Side-chain choices for a minibinder against an anti-anti-sigma factor

The starting design is a helical minibinder of 63 residues that lays its second and third helices against an anti-anti-sigma regulatory factor from Gammaproteobacteria.

Starting design: NEKEIKERMRELLEKLKGTQGFEYFKAYVDHFKELIDDLSPEEKKKALAIVDKLIKMFERYLQ

Target: MSVETKSSTDGSVTISIRGQFDFGVVNQFRKAYEAHPQARSFCVDMRQTVRIDSSALGMLLNMRLYLGGNRAKIRIINCSNEIRKIFEIAKFEKSFIIESDADVL

All structures and changes in binding described here come from computation, not experiment.

On binder helix 2, Y24 lies among target F23, V26, G58, M59 and N62, while A27, Y28 and H31 gather around target L61. Binder Q20 and E23 hydrogen-bond to target N27 and N62, respectively, and binder L35, L39 and E43 meet target K91. Helix 3 runs past target I89, S54, S55 and F23.

Substitutions are always in the binder. Each variant is built on and compared with the incumbent, the best design so far, which is initially the starting design.

Should I prioritize E43->Y when choosing which binders to make? No, deprioritize it; predicted binding falls. Binder E43, on helix 3, forms a salt bridge with target K91, and the variant cannot be placed reliably on the target. Tyrosine lacks the negative charge, so loss of that pairing is a likely cause.

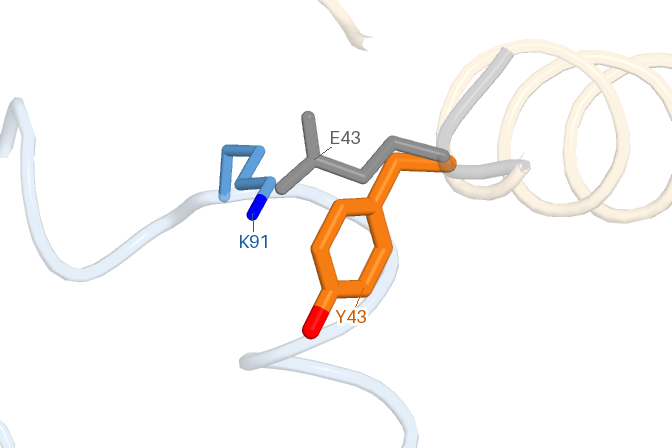
E43->Y near target K91, overlaid on the earlier pose, with the old side chain gray, the new one orange and target residues blue. The close-ups each come from a single predicted structure, whose polar contacts are dashed; the text counts only contacts that most of the models share.

Does combining H31->E, L35->I and K46->M strengthen or weaken the complex? It is predicted to weaken it. In the incumbent, binder H31 touches target L61 and F92 and hydrogen-bonds to the backbone of target A90, while binder L35 and K46 rest against target K91 and I89, respectively. The variant has no dependable binding geometry, and the blame cannot be divided among its substitutions.

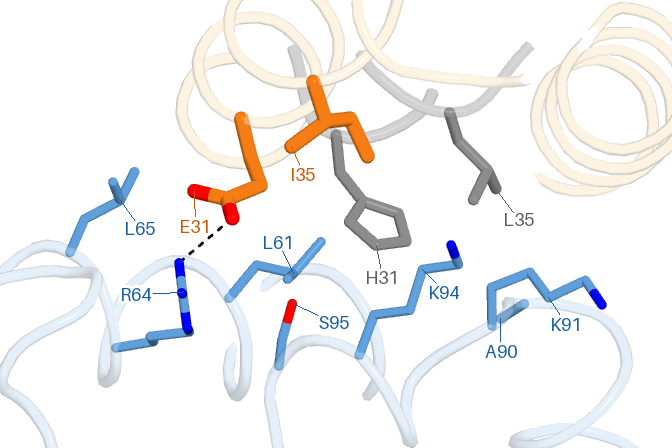
H31->E and L35->I, with target residues including L61, A90 and K91.

Does the combination of A27->I, H31->A and L54->S impair binding? Yes, modelled binding is impaired. Isoleucine may crowd the spot where binder A27 meets target L61 and N62, alanine cannot make the side-chain hydrogen bond of binder H31, and serine offers target S54 less surface than leucine. These remain possibilities, since the variant's placement is uncertain.

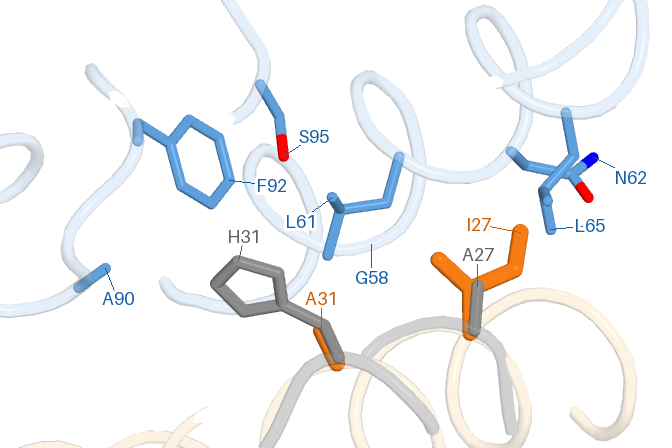
H31->A and A27->I overlaid on the earlier pose, near target L61, N62, A90 and F92.

Does the L54->H variant hold on to the target more tightly? Seemingly not; its predicted grip stays similar. On helix 3, histidine keeps leucine's contact with target S54 and adds a backbone hydrogen bond to it. Elsewhere, binder E23, Y28 and M57 lose packing against target N62, L61 and S55, respectively, which may offset the gain. The incumbent stays.

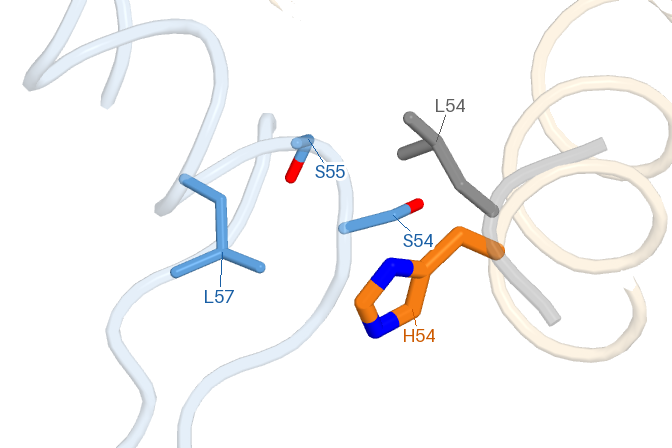
L54->H beside target S54, S55 and L57.

Should I prioritize L54->Y? There is no particular reason to; computed binding is about the same. The larger ring reaches target L57 as well as S54, but the added contact brings no evident benefit, and leucine is retained.

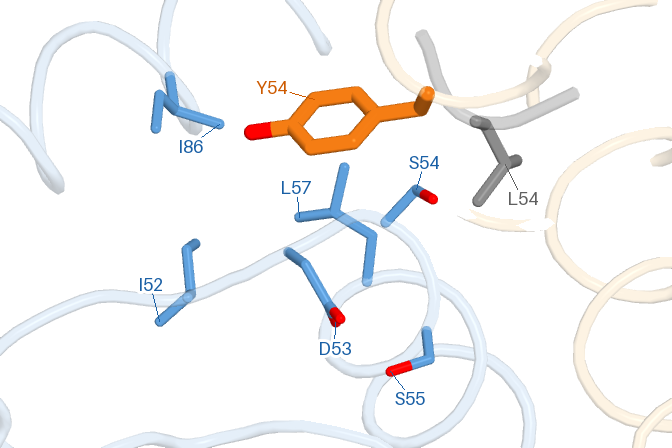
L54->Y, with target residues including S54 and L57.

Does H31->M strengthen or weaken the complex? It weakens the modelled complex, leaving the binder without a well-defined placement. Methionine could in principle cover target L61 and F92, but it cannot replace histidine's hydrogen bond to the backbone of target A90. This lone substitution suggests that hydrophobicity is not enough here, and that the ring's shape or polarity matters.

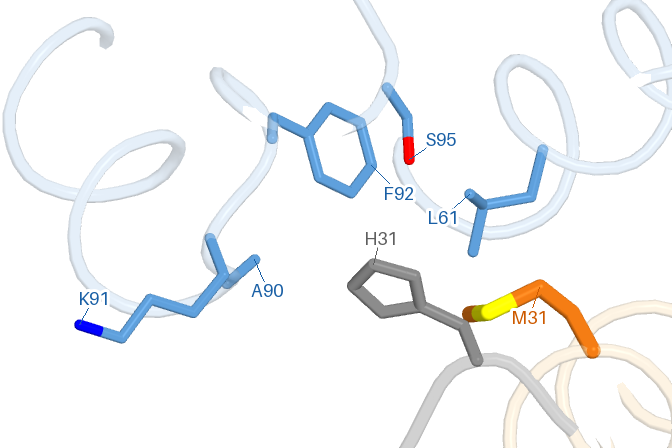
H31->M near target L61, A90 and F92.

Do Y28->R, H31->Y and A47->W together impair binding? Yes, binding is expected to suffer. Arginine brings charge to where binder Y28 meets the hydrophobic target residues L57 and L61, and tyrosine displaces the hydrogen-bonding histidine. Tryptophan adds bulk where binder A47 only grazes target I89. Any of these could hurt, and no reliable model of the complex emerges to distinguish them.

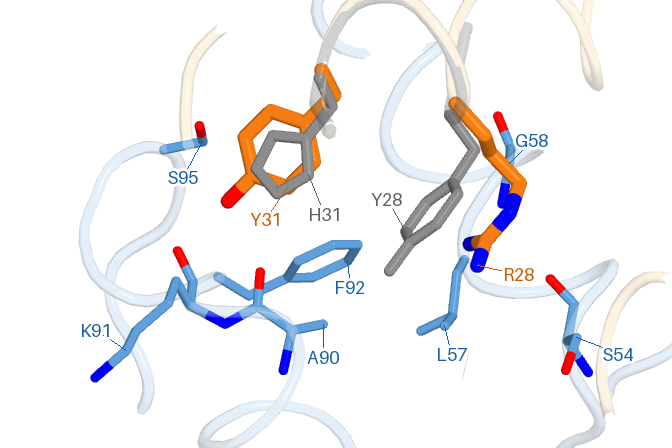
H31->Y and Y28->R overlaid on the earlier pose, near target L57, A90 and F92.

Does the F58->I variant hold on more tightly? Seemingly not; its computed grip loosens. Binder F58, on helix 3, has no persistent target contact in the incumbent, and the variant's position is unresolved, so the contacts do not explain this loss.

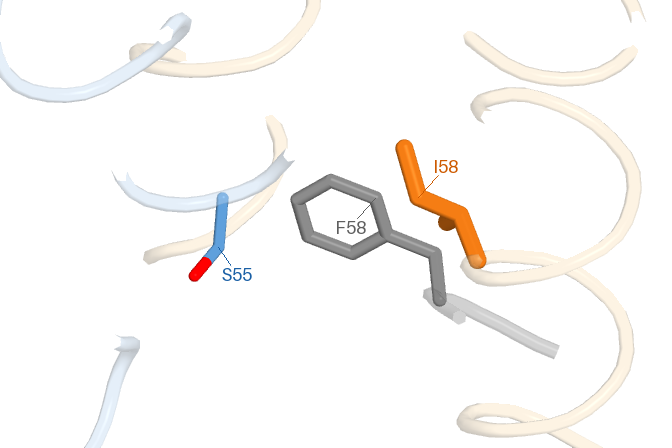
F58->I near target S55.

Should I put M57->T high on the list of binders to make? Yes, prioritize it; predicted binding rises sharply. Methionine on helix 3 lies against target S55, whereas threonine hydrogen-bonds to target S54, and binder K53 gains a backbone hydrogen bond to that same serine. A short side chain with a hydroxyl plausibly suits this polar patch better than a long, flexible one. This variant becomes the incumbent.

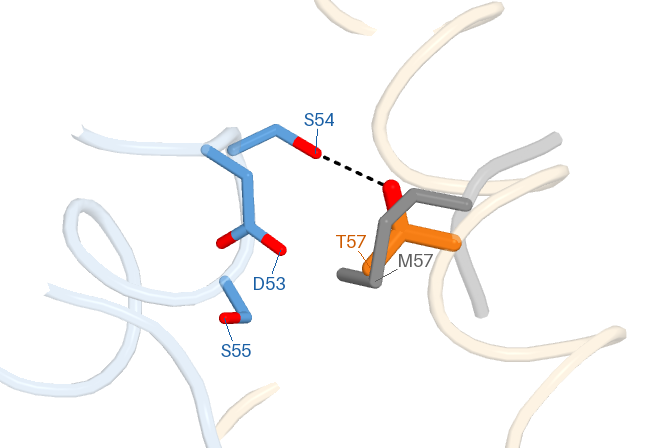
M57->T beside target D53, S54 and S55.

Do H31->M, E43->Y and L54->T strengthen or weaken the complex? Together they greatly weaken it in the prediction, and no trustworthy arrangement is found. The first two remove the side chains that bond to the target's A90 backbone and K91, and each is unfavorable alone in the starting design. The result therefore says little about threonine at binder position 54, next to target S54.

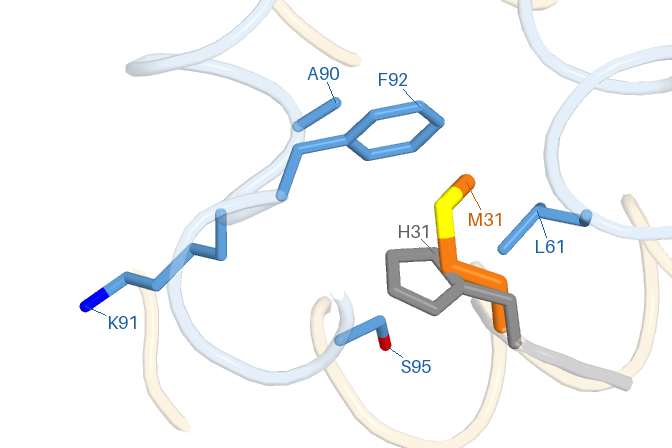
H31->M, with target L61, A90, K91 and F92.

Does the set E23->R, Y24->R and T57->F impair binding? Yes, predicted binding is severely impaired. In the incumbent, binder E23 hydrogen-bonds to target N62 and binder T57 to target S54, while binder Y24 adds a hydrogen bond with target R30 to its broad packing. The two arginines might be repelled by target R30, and phenylalanine has no hydroxyl, but the variant's placement is too uncertain to confirm either idea.

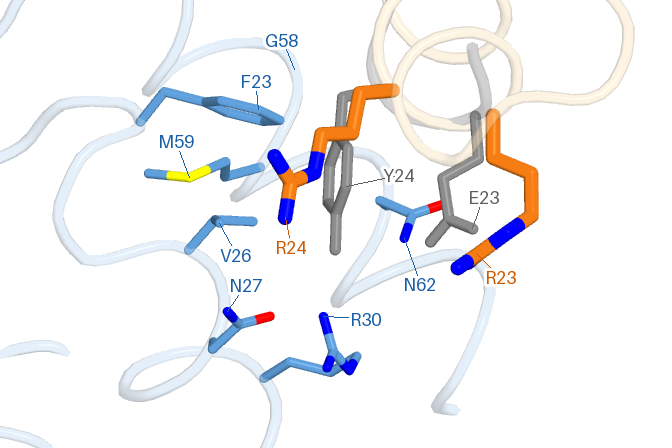
Y24->R and E23->R overlaid on the earlier pose, near target F23, V26, R30 and N62.

Does the I50->V variant hold the target more tightly? Seemingly not; its modelled grip is much the same. Valine, one carbon smaller, preserves the contact between helix 3 and target I89, so that carbon appears dispensable. The incumbent keeps isoleucine.

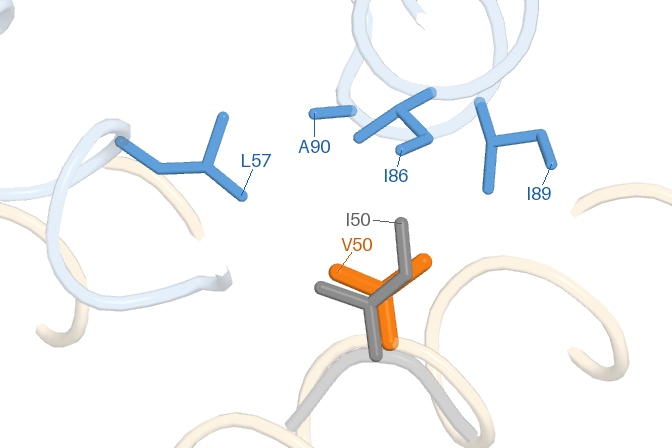
I50->V near target L57, I86, I89 and A90.

Should I prioritize Y28->E? No, move it down the list; computed binding falls. Glutamate still touches target L57 and L61 and adds packing and a hydrogen bond at the backbone of target G58, while binder F32 gains contact with target A90. The cost of partly burying a charge beside two leucines probably outweighs these additions.

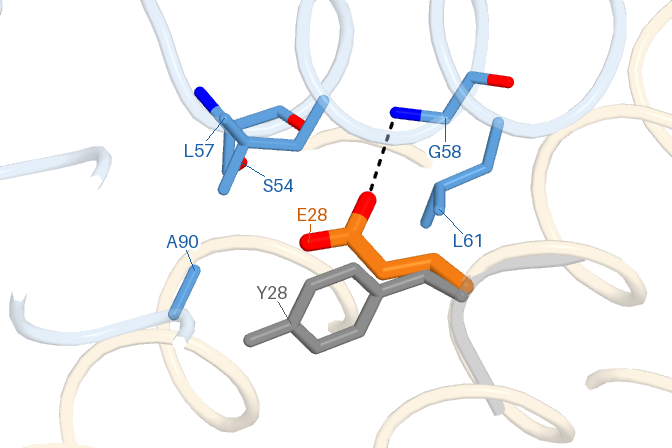
Y28->E near target L57, G58 and L61.

Does combining L39->F, L54->Y and F58->R strengthen or weaken the complex? It is predicted to weaken it greatly. Binder F39, in a loop, reaches target A90 as well as K91, but binder Y54 only brushes target D53 and S54, losing leucine's backbone hydrogen bond. Binder R58 gives up the contact that F58 makes with target S55 in this incumbent.

Elsewhere, binder E23 lets go of target N62, binder L35 shifts from target K91 to K94, and binder D38 forms a salt bridge with target K94. Such scattered changes suggest that the whole binder sits differently, with no single substitution clearly responsible.

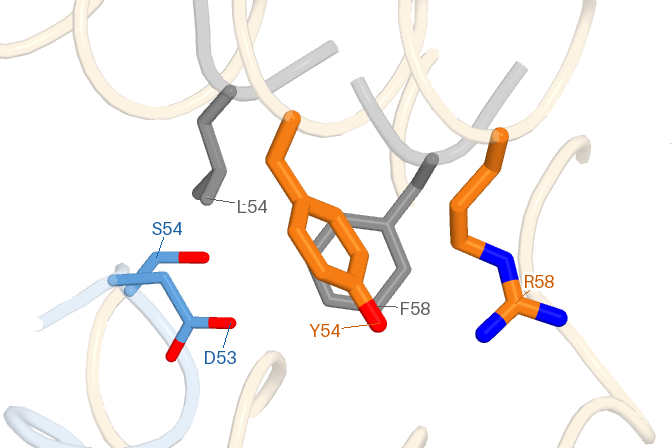
L54->Y and F58->R near target D53 and S54, with the old binder overlaid on the new pose.

Does I50->L impair binding? No, it improves predicted binding. Isoleucine contacts only target I89, whereas leucine also reaches target L57 and A90. The two are the same size, so branching farther from the backbone probably fits this hydrophobic patch better. The gain comes even though binder K53, L54 and T57 lose their hydrogen bonds to target S54. The new incumbent carries both L50 and T57.

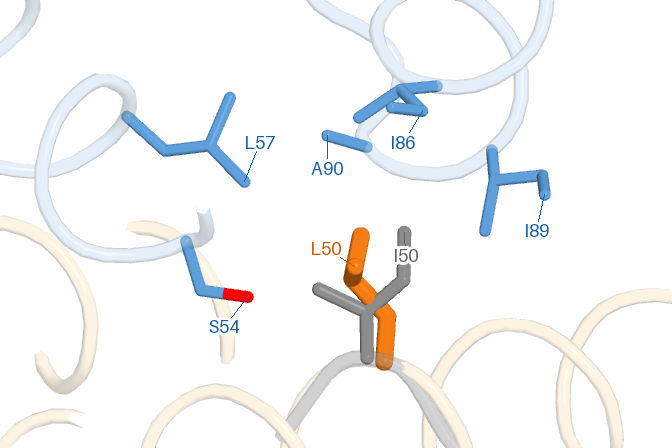
I50->L among target L57, I86, I89 and A90.

Does the Y61->M variant hold on more tightly? Seemingly yes, according to the prediction. Near the end of helix 3, binder Y61 touches target F23 and, in this incumbent, hydrogen-bonds to target D53. Methionine keeps only the contact with target F23. Its flexible chain may fit that ring better, though the contacts alone do not explain the gain. M61 joins the incumbent.

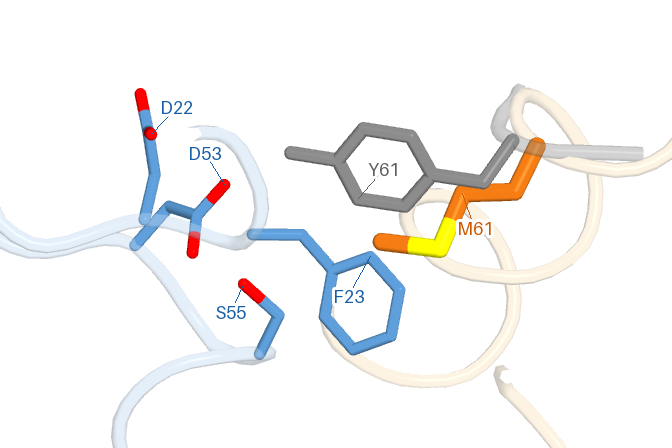
Y61->M near target F23 and D53.

Should I give L35->M priority? There is no particular reason to; expected binding is essentially unchanged. Methionine on helix 2 touches target A90 in addition to K91, but wider contact with this target loop yields no clear advantage. It is not carried forward.

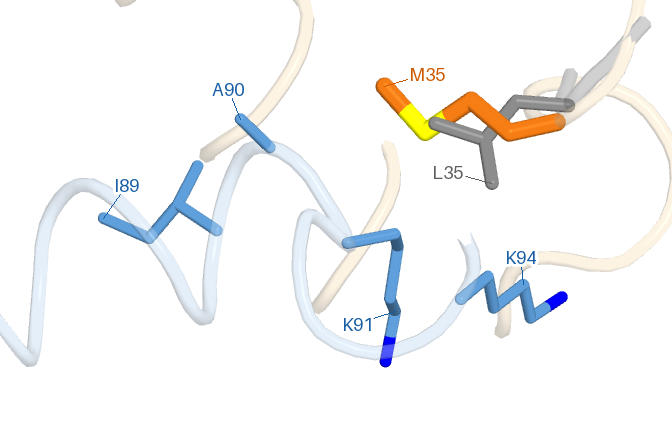
L35->M beside target A90 and K91.

Do Y24->I, L54->Y and T57->N strengthen or weaken the complex? They weaken the computed complex by a wide margin. Binder I24 retains tyrosine's contacts with target F23, V26, G58 and M59 but misses N62. Binder E23 also loses target N62, and binder K46 loses target I89. New contacts from binder Y54 to target S55 and from binder N57, by hydrogen bond, to target D53 do not compensate. Losing the ring's reach at position 24 is a plausible cause, but it is not tested alone.

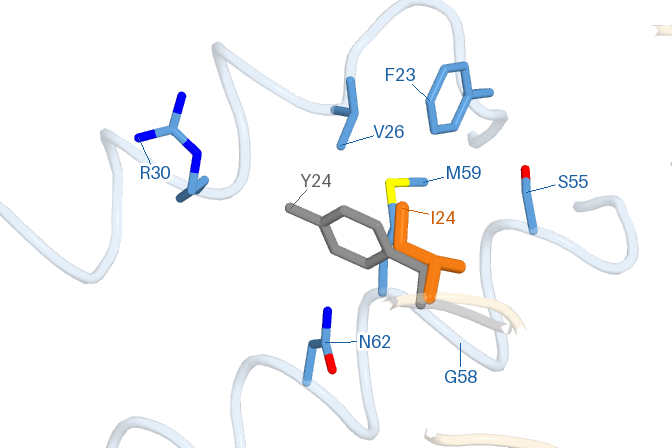
Y24->I among target F23, V26, G58, M59 and N62.

Do E23->P, L35->I and L54->T together impair binding? No, they improve modelled binding, and the variant becomes the incumbent. Binder T54 keeps contact with target S54 and adds a hydrogen bond to it, while binder I35 still rests against target K91. Binder P23 gives up the hydrogen bond to target N62 and hardly reaches it; proline may be tolerated because it sits near the start of helix 2. The credit belongs to the set. L35->I and L54->T also occur in poorer variants that replace binder H31, so a poor combination need not rule out its members.

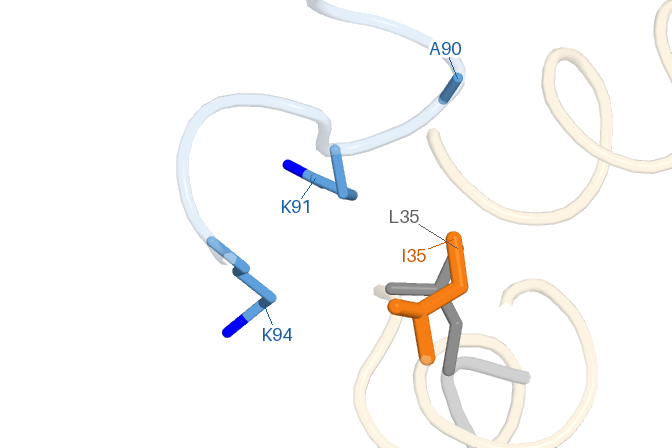
L35->I near target A90, K91 and K94.

This last incumbent is the best design overall and is predicted to bind far better than the start, with a confidently modelled interface. It carries E23->P, L35->I, I50->L, L54->T, M57->T and Y61->M.

Final design: NEKEIKERMRELLEKLKGTQGFPYFKAYVDHFKEIIDDLSPEEKKKALALVDKTIKTFERMLQ

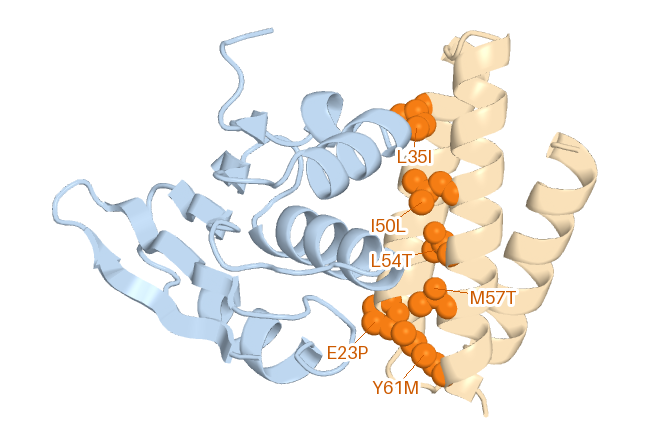
The final complex, with the target pale blue, the binder pale orange and side chains that differ from the start as orange spheres.

On binder helix 2, the predictions favor an aromatic Y24 spanning the target surface from F23 to N62, a small A27, an uncharged Y28 against target L57, and H31 combining packing with a hydrogen bond to the target's A90 backbone. Single substitutions support positions 28 and 31, while the case for 24 and 27 rests on combinations. Target K91 is well served by an acidic binder residue at 43, with aliphatic side chains at 35 and 39.

Along helix 3, the predictions favor leucine at 50 for the hydrophobic patch of target L57, I86, I89 and A90, threonine at 57 beside the target's serines, phenylalanine at 58, and methionine at 61 against target F23. Binder position 54 is more tolerant, with threonine in the best combination. The predictions argue against replacing binder H31, removing the charge at 43, placing a charge at 28, or choosing a side chain merely because it adds contacts.